# A helical minibinder against a Pseudomonas DUF2789 protein

## The starting design and how it sits

We begin with a 73-residue minibinder that lays two helices against a DUF2789 domain-containing protein from an unclassified Pseudomonas. All the structures and outcomes here are computed, and none comes from an experiment.

The target sequence: MDAPIHPFSEIFQQLGLNDDPVEIDRWLTTHGPLDNDVKLVDAPFWTDAQRAFLKENYIADSDWIVMIDQLNVALHEHKD

The starting binder: QSSDDDQIAIFIIRMIPLLIKAIMKRMKDLREGKLSGRERRRERRIIRKLIKQLISVIQYLFEFLRRRARAAQ

Co-folded model of the target and the binder:
Amino acid sequence: MDAPIHPFSEIFQQLGLNDDPVEIDRWLTTHGPLDNDVKLVDAPFWTDAQRAFLKENYIADSDWIVMIDQLNVALHEHKD
Amino acid sequence: QSSDDDQIAIFIIRMIPLLIKAIMKRMKDLREGKLSGRERRRERRIIRKLIKQLISVIQYLFEFLRRRARAAQ
Repeated sequence: MDAPIHPFSEIFQQLGLNDDPVEIDRWLTTHGPLDNDVKLVDAPFWTDAQRAFLKENYIADSDWIVMIDQLNVALHEHKD
Repeated sequence: QSSDDDQIAIFIIRMIPLLIKAIMKRMKDLREGKLSGRERRRERRIIRKLIKQLISVIQYLFEFLRRRARAAQ
């Protein structure tokens, strides 16, 4: 049964990452938080293909921009 | 079974503040007036998409809670 987080999990699928909600949380915990001055696209763990996807869709008025914004905030979020 | 449903719910609940922060940041940029007319129109479109996603996430959470309440009966 699919959750309405379908658009957010799809960006993980598009990036070639595990898109299971539990694995998404684990991935974010492992790779975040990024320092506030590190842009999402500049993070060191992206492949060239992943970085290109993020750059292209961040500029375009695409359906991905919502998921990219969520990813950016999630990677910069400090855990309580 | 219920452990998987709980983790999905926790993940969805965590999305809500992330969406709110994204909306607030873009609204602040729009309010501060350094954007051109074209850039302002783009920002408004993005804000609308973020708000639609926020509403969808909240609606799912209400439906998820409603289903759990019925299963507990």

On binder helix 1, F11 rests among the target's I5, F8, P21 and I24, while L18 and L19 cover the target's Q70, V73 and A74. The binder's R14, K21 and R26 form salt bridges with the target's D25, E77 and D69, respectively. Helix 2 brings R42 and R45 to the target loop from Y58 to D61, and L50 and Q53 to the target's V66.

Mutations are always in the binder, and I label target residues as such. Each mutant is made from, and compared with, the best design so far, which I call the incumbent.

## Along helix 1

Take I8A, which trims an isoleucine that only grazes the target's P21. Computed binding is essentially unchanged, so the incumbent stays. Alanine makes no steady contact, and Q7 and F11 lose their packing against the target's V22 and I5, respectively, at little apparent cost.

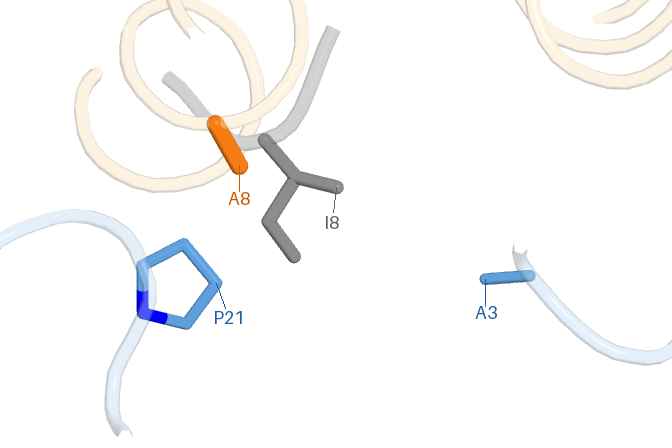
I8A near the target's A3 and P21, with the old side chain in gray, the new one in orange and target residues in blue. The close-ups each come from a single predicted structure, whose polar contacts are dashed; some don't hold up in repeat predictions, and the text doesn't count them.

L18H replaces a leucine lying against the target's V73 and A74. The modelled interface improves, and this mutant becomes the incumbent. Histidine keeps both contacts and adds a hydrogen bond to the target's E77, although K49 comes away from the target's V66. A ring that can both pack and hydrogen-bond probably suits this border between nonpolar and acidic surface.

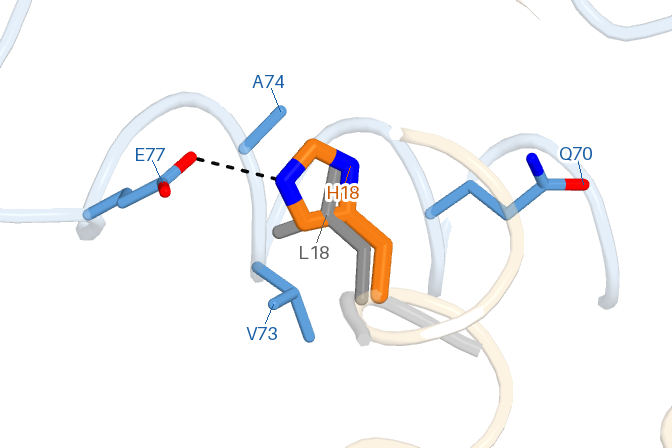
L18H beside the target's Q70, V73, A74 and E77.

A22L enlarges an alanine that sits against the target's D69. Computed binding goes down sharply, and we keep the alanine. The mutant has no reliable placement on the target, so there are no new contacts to inspect. My inference is that the helices approach too closely here to admit leucine.

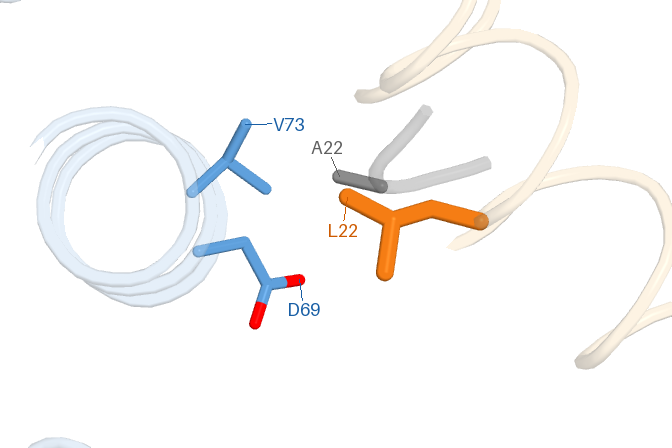
A22L with the target's D69 and V73.

## The target's acidic residues and their neighbors

On helix 2, R45I replaces the arginine paired with the target's D61. This is predicted to destabilize the complex, and it is dropped. The binder's position becomes uncertain, plausibly because isoleucine offers the aspartate neither a charge nor a hydrogen bond.

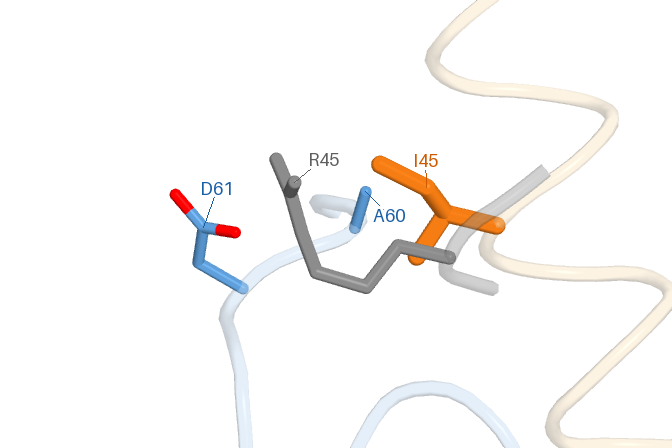
R45I near the target's A60 and D61.

R14N/L19K changes an arginine that bridges to the target's D25 and a leucine that lies on the target's Q70. The modelled interface deteriorates badly, so the incumbent stands. No dependable pose emerges. Losing the charge pair could be responsible, as could pushing a lysine into a packed site, and this mutant cannot separate the two.

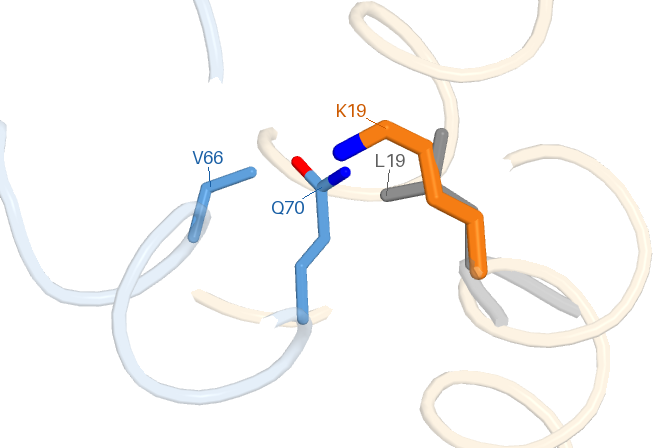
L19K, laid onto the earlier design's pose, with the target's V66 and Q70.

R14Y/H18Y puts tyrosines in place of the arginine at the target's D25 and the histidine at the target's V73, A74 and E77. Computed binding goes down, and neither is kept. Y14 hydrogen-bonds to the target's D25 and K79, while Y18 covers the same residues as histidine without its hydrogen bond. K21 and K49 gain salt bridges to the target's E77 and D63, respectively, but these apparently do not make up for the interactions lost.

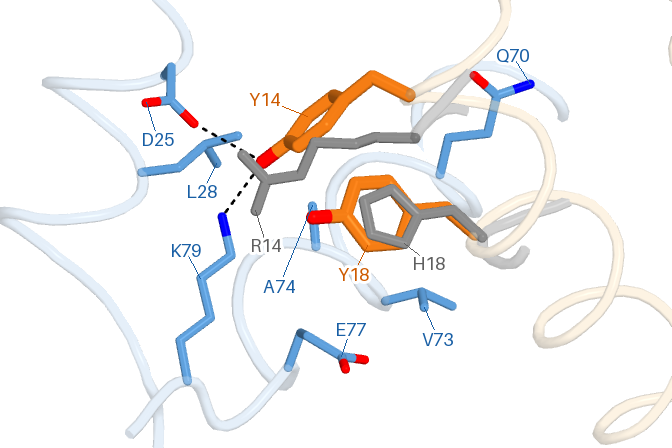
R14Y and H18Y among the target's D25, Q70, V73, A74, E77 and K79.

In I8L/P17R, the isoleucine brushes the target's P21 and the proline has no steady contact. The pair is predicted to stabilize the complex, giving us a new incumbent. L8 settles against the target's P21, and R17 forms a salt bridge with the target's E77. Removing a mid-helix proline may also steady the backbone. Any of these could contribute, so the credit stays with the pair.

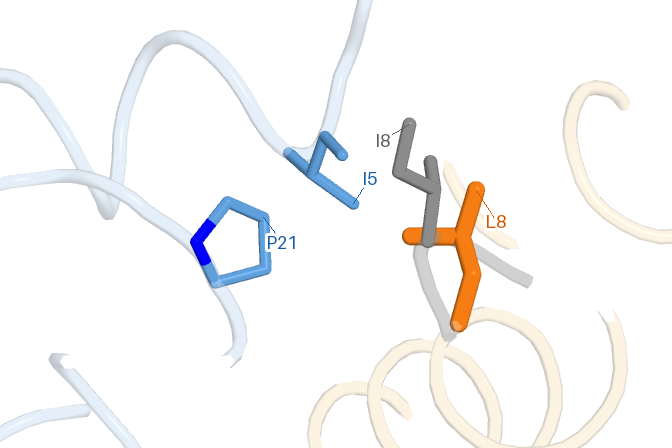
I8L beside the target's I5 and P21.

## The nonpolar patches and the charges around them

F11L/L50I alters the phenylalanine among the target's I5, F8, P21 and I24, along with the leucine on the target's V66. The modelled interface deteriorates, and we retain the incumbent. I50 still meets the target's V66, and Y60 picks up the target's A3. L11, however, reaches only the target's P21 and D25. I suspect leucine underfills the aromatic ring's site, though the change at 50 may also matter.

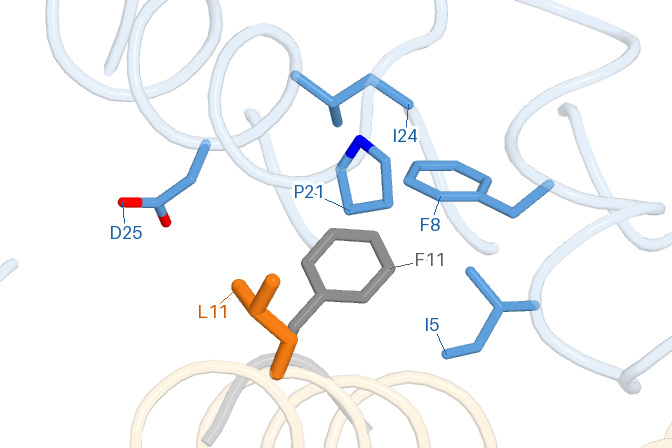
F11L with the target's I5, F8, P21, I24 and D25.

R26M/R45K changes the arginines paired with the target's D69 and D61, respectively. Down goes computed binding, by a wide margin, and both arginines stay. The mutant cannot be placed with confidence. Methionine cannot form a salt bridge, and lysine keeps the charge with less reach and fewer hydrogen-bond donors, so either site may have suffered.

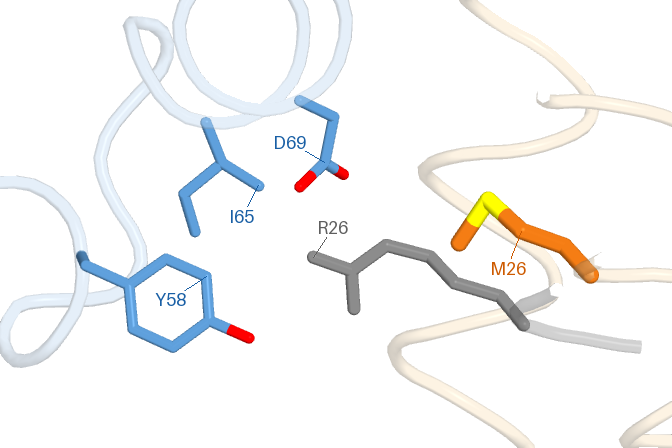
R26M near the target's Y58, I65 and D69.

F11Y/L50F returns to the phenylalanine in the patch around the target's F8 and the leucine on the target's V66. It is predicted to destabilize the complex severely and is set aside. Its pose is unresolved. A buried hydroxyl at 11 or an oversized ring at 50 might each explain that.

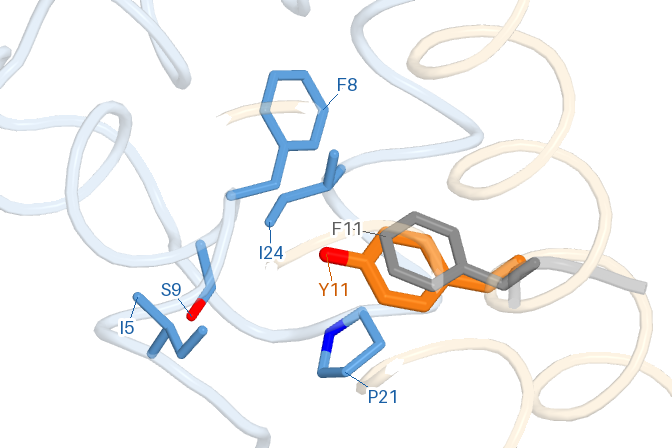
F11Y with the target's I5, F8, S9, P21 and I24.

With L8K/R45H, we exchange the leucine on the target's P21 and the arginine at the target's D61. Computed binding goes down, leaving the incumbent in place. Neither new residue holds a steady contact. I12 gains packing on the target's I5, but R42 loses its hydrogen bond to the backbone of the target's Y58. Histidine, shorter and mostly neutral, seems a poor partner for the aspartate, although the lysine may share the blame.

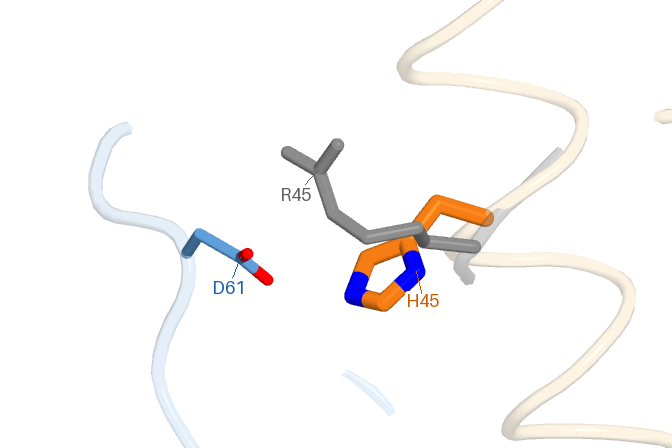
R45H beside the target's D61.

## The target's D69 and N-terminal end

A22K/Y60V replaces the alanine against the target's D69 and a tyrosine resting on the target's P4. The modelled interface deteriorates sharply, and the pair is discarded. No trustworthy arrangement is found. Lysine beside aspartate looks attractive, but opposite charge is unlikely to help if the side chain has no room. The valine's part is unknown.

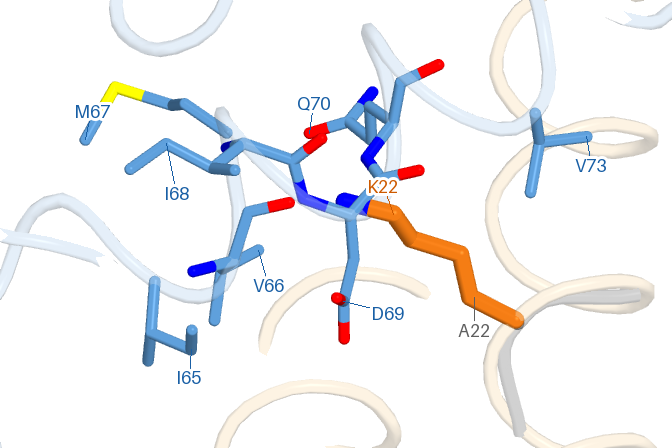
A22K, laid onto the earlier design's pose, with the target's I65, V66, D69, Q70 and V73.

I12M/A22L combines a change at an isoleucine just touching the target's I5 with leucine at the alanine facing the target's D69. Computed binding goes down steeply, and the incumbent holds. Again the placement is uncertain. A22L did this by itself, so we learn only that methionine does not rescue it.

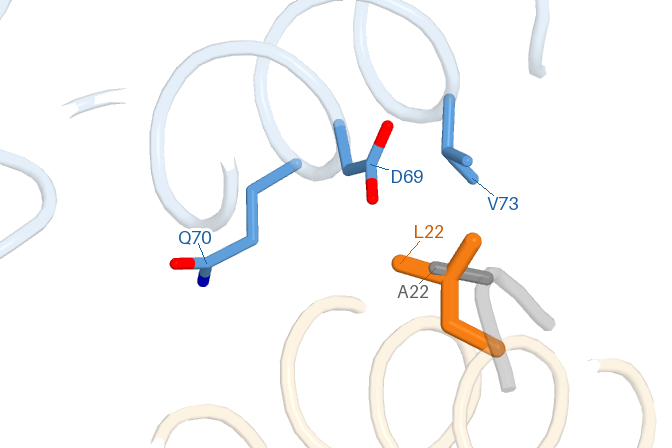
A22L beside the target's D69, Q70 and V73.

M15N/Y60R swaps a methionine lying on the target's I5 and F8, and the tyrosine on the target's P4. The modelled interface improves greatly, and this mutant takes over as incumbent. N15 retains only the target's F8, and R60 just skims the target's P7. These sparser contacts do not explain the gain, and neither mutation is tested alone.

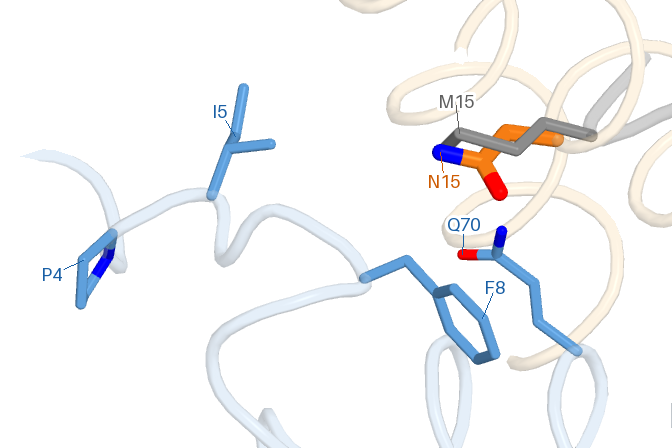
M15N with the target's P4, I5, F8 and Q70.

## The target's loop and the helix that follows it

A22Y/R42F changes the alanine, now lightly touching the target's D69 and V73, and an arginine that hydrogen-bonds to the backbone of the target's Y58 and I59. The prediction is a strongly destabilized complex, so neither goes forward. The binder finds no convincing pose. Tyrosine fits the pattern of crowding at 22, but phenylalanine also removes the side-chain donors at 42.

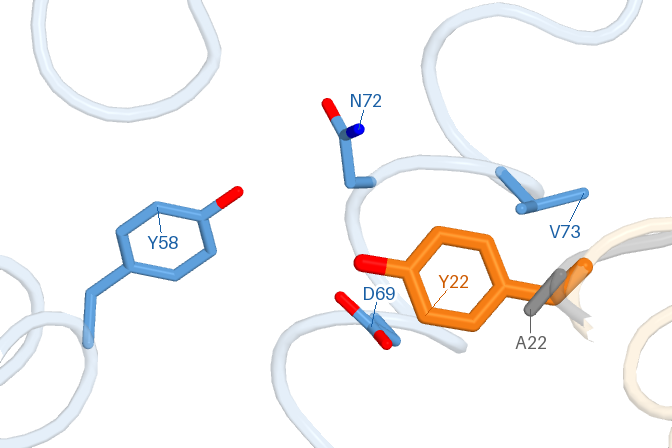
A22Y, laid onto the earlier design's pose, with the target's Y58, D69, N72 and V73.

K25L/I46T replaces a lysine with no lasting target contact and an isoleucine against the target's I65. Computed binding goes up, and both join the incumbent. L25 grazes the target's V73, and T46 lightly touches the target's A60, I65 and D69. A22 packs against the target's D69 again, while K21 loses its salt bridge to the target's E77. Perhaps the helices seat more closely, but the contacts single out neither mutation.

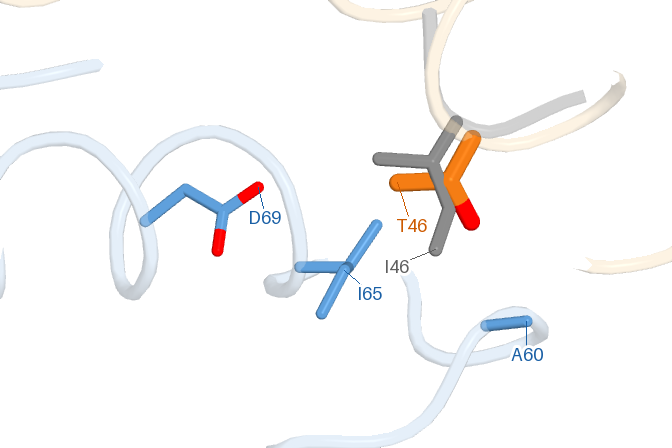
I46T near the target's A60, I65 and D69.

K49R changes a lysine that hydrogen-bonds to the backbone of the target's A60. The modelled interface holds level, and the lysine stays. Arginine bonds to the backbone of the target's S62 instead, while L8 and T46 gain packing on the target's P21 and I65, respectively. This looks like an even trade of one backbone partner for another.

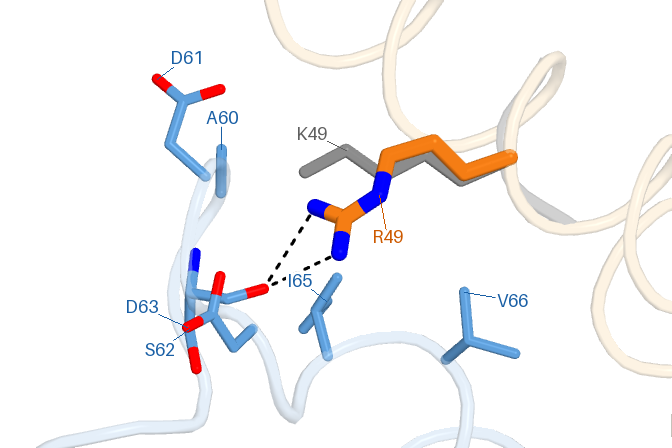
K49R with the target's A60, D61, S62, D63, I65 and V66.

R14K/K49R exchanges the arginine at the target's D25 and the lysine at the target's A60. Computed binding hardly moves, so the incumbent remains. K14 preserves the salt bridge, R49 bonds to the backbone of the target's A60 and S62, and L8 gains contact with the target's P21. Both sites seem to accept either basic residue.

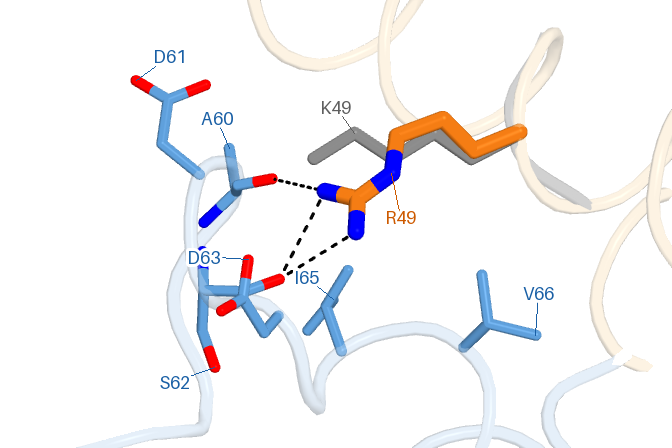
K49R from the double mutant, beside the target loop from A60 to D63.

## What this target wants from a binder

The best design carries I8L/M15N/P17R/L18H/K25L/I46T/Y60R. Its modelled interface is confidently placed, and its computed binding is far above that of the start.

Its sequence: QSSDDDQLAIFIIRNIRHLIKAIMLRMKDLREGKLSGRERRRERRTIRKLIKQLISVIQRLFEFLRRRARAAQ

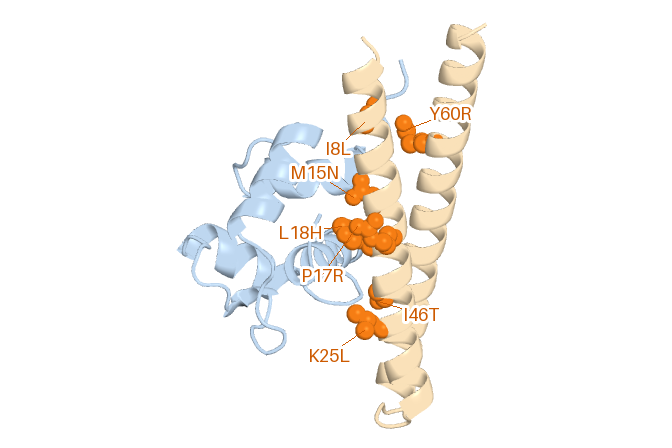
The whole final complex, with the target in pale blue, the binder in pale orange and side chains that differ from the start as orange spheres.

The predictions favor nonpolar contacts flanked by positive charges. They favor phenylalanine at 11 against the target's F8, P21 and I24, leucine at 19 on the target's Q70, and leucine at 50 on the target's V66, though alternatives at these positions were only tried in pairs. At 18, histidine suits the target's V73 and A74 while reaching its E77.

For the target's acidic residues, the predictions favor arginine or lysine at 14 for D25, and arginines at 17 for E77, at 26 for D69 and at 45 for D61. The evidence at 45 is the most direct. Either basic residue at 49 can hydrogen-bond to the target's loop backbone. N15 with R60, and L25 with T46, are favored as pairs, for reasons the contacts leave open.

Above all, the predictions favor keeping alanine at 22, facing the target's D69: every mutant with a larger residue there loses a reliable pose and much of its computed binding. They also argue against removing the charges at 14, 26 and 45, and against assuming that more contacts must mean a better design.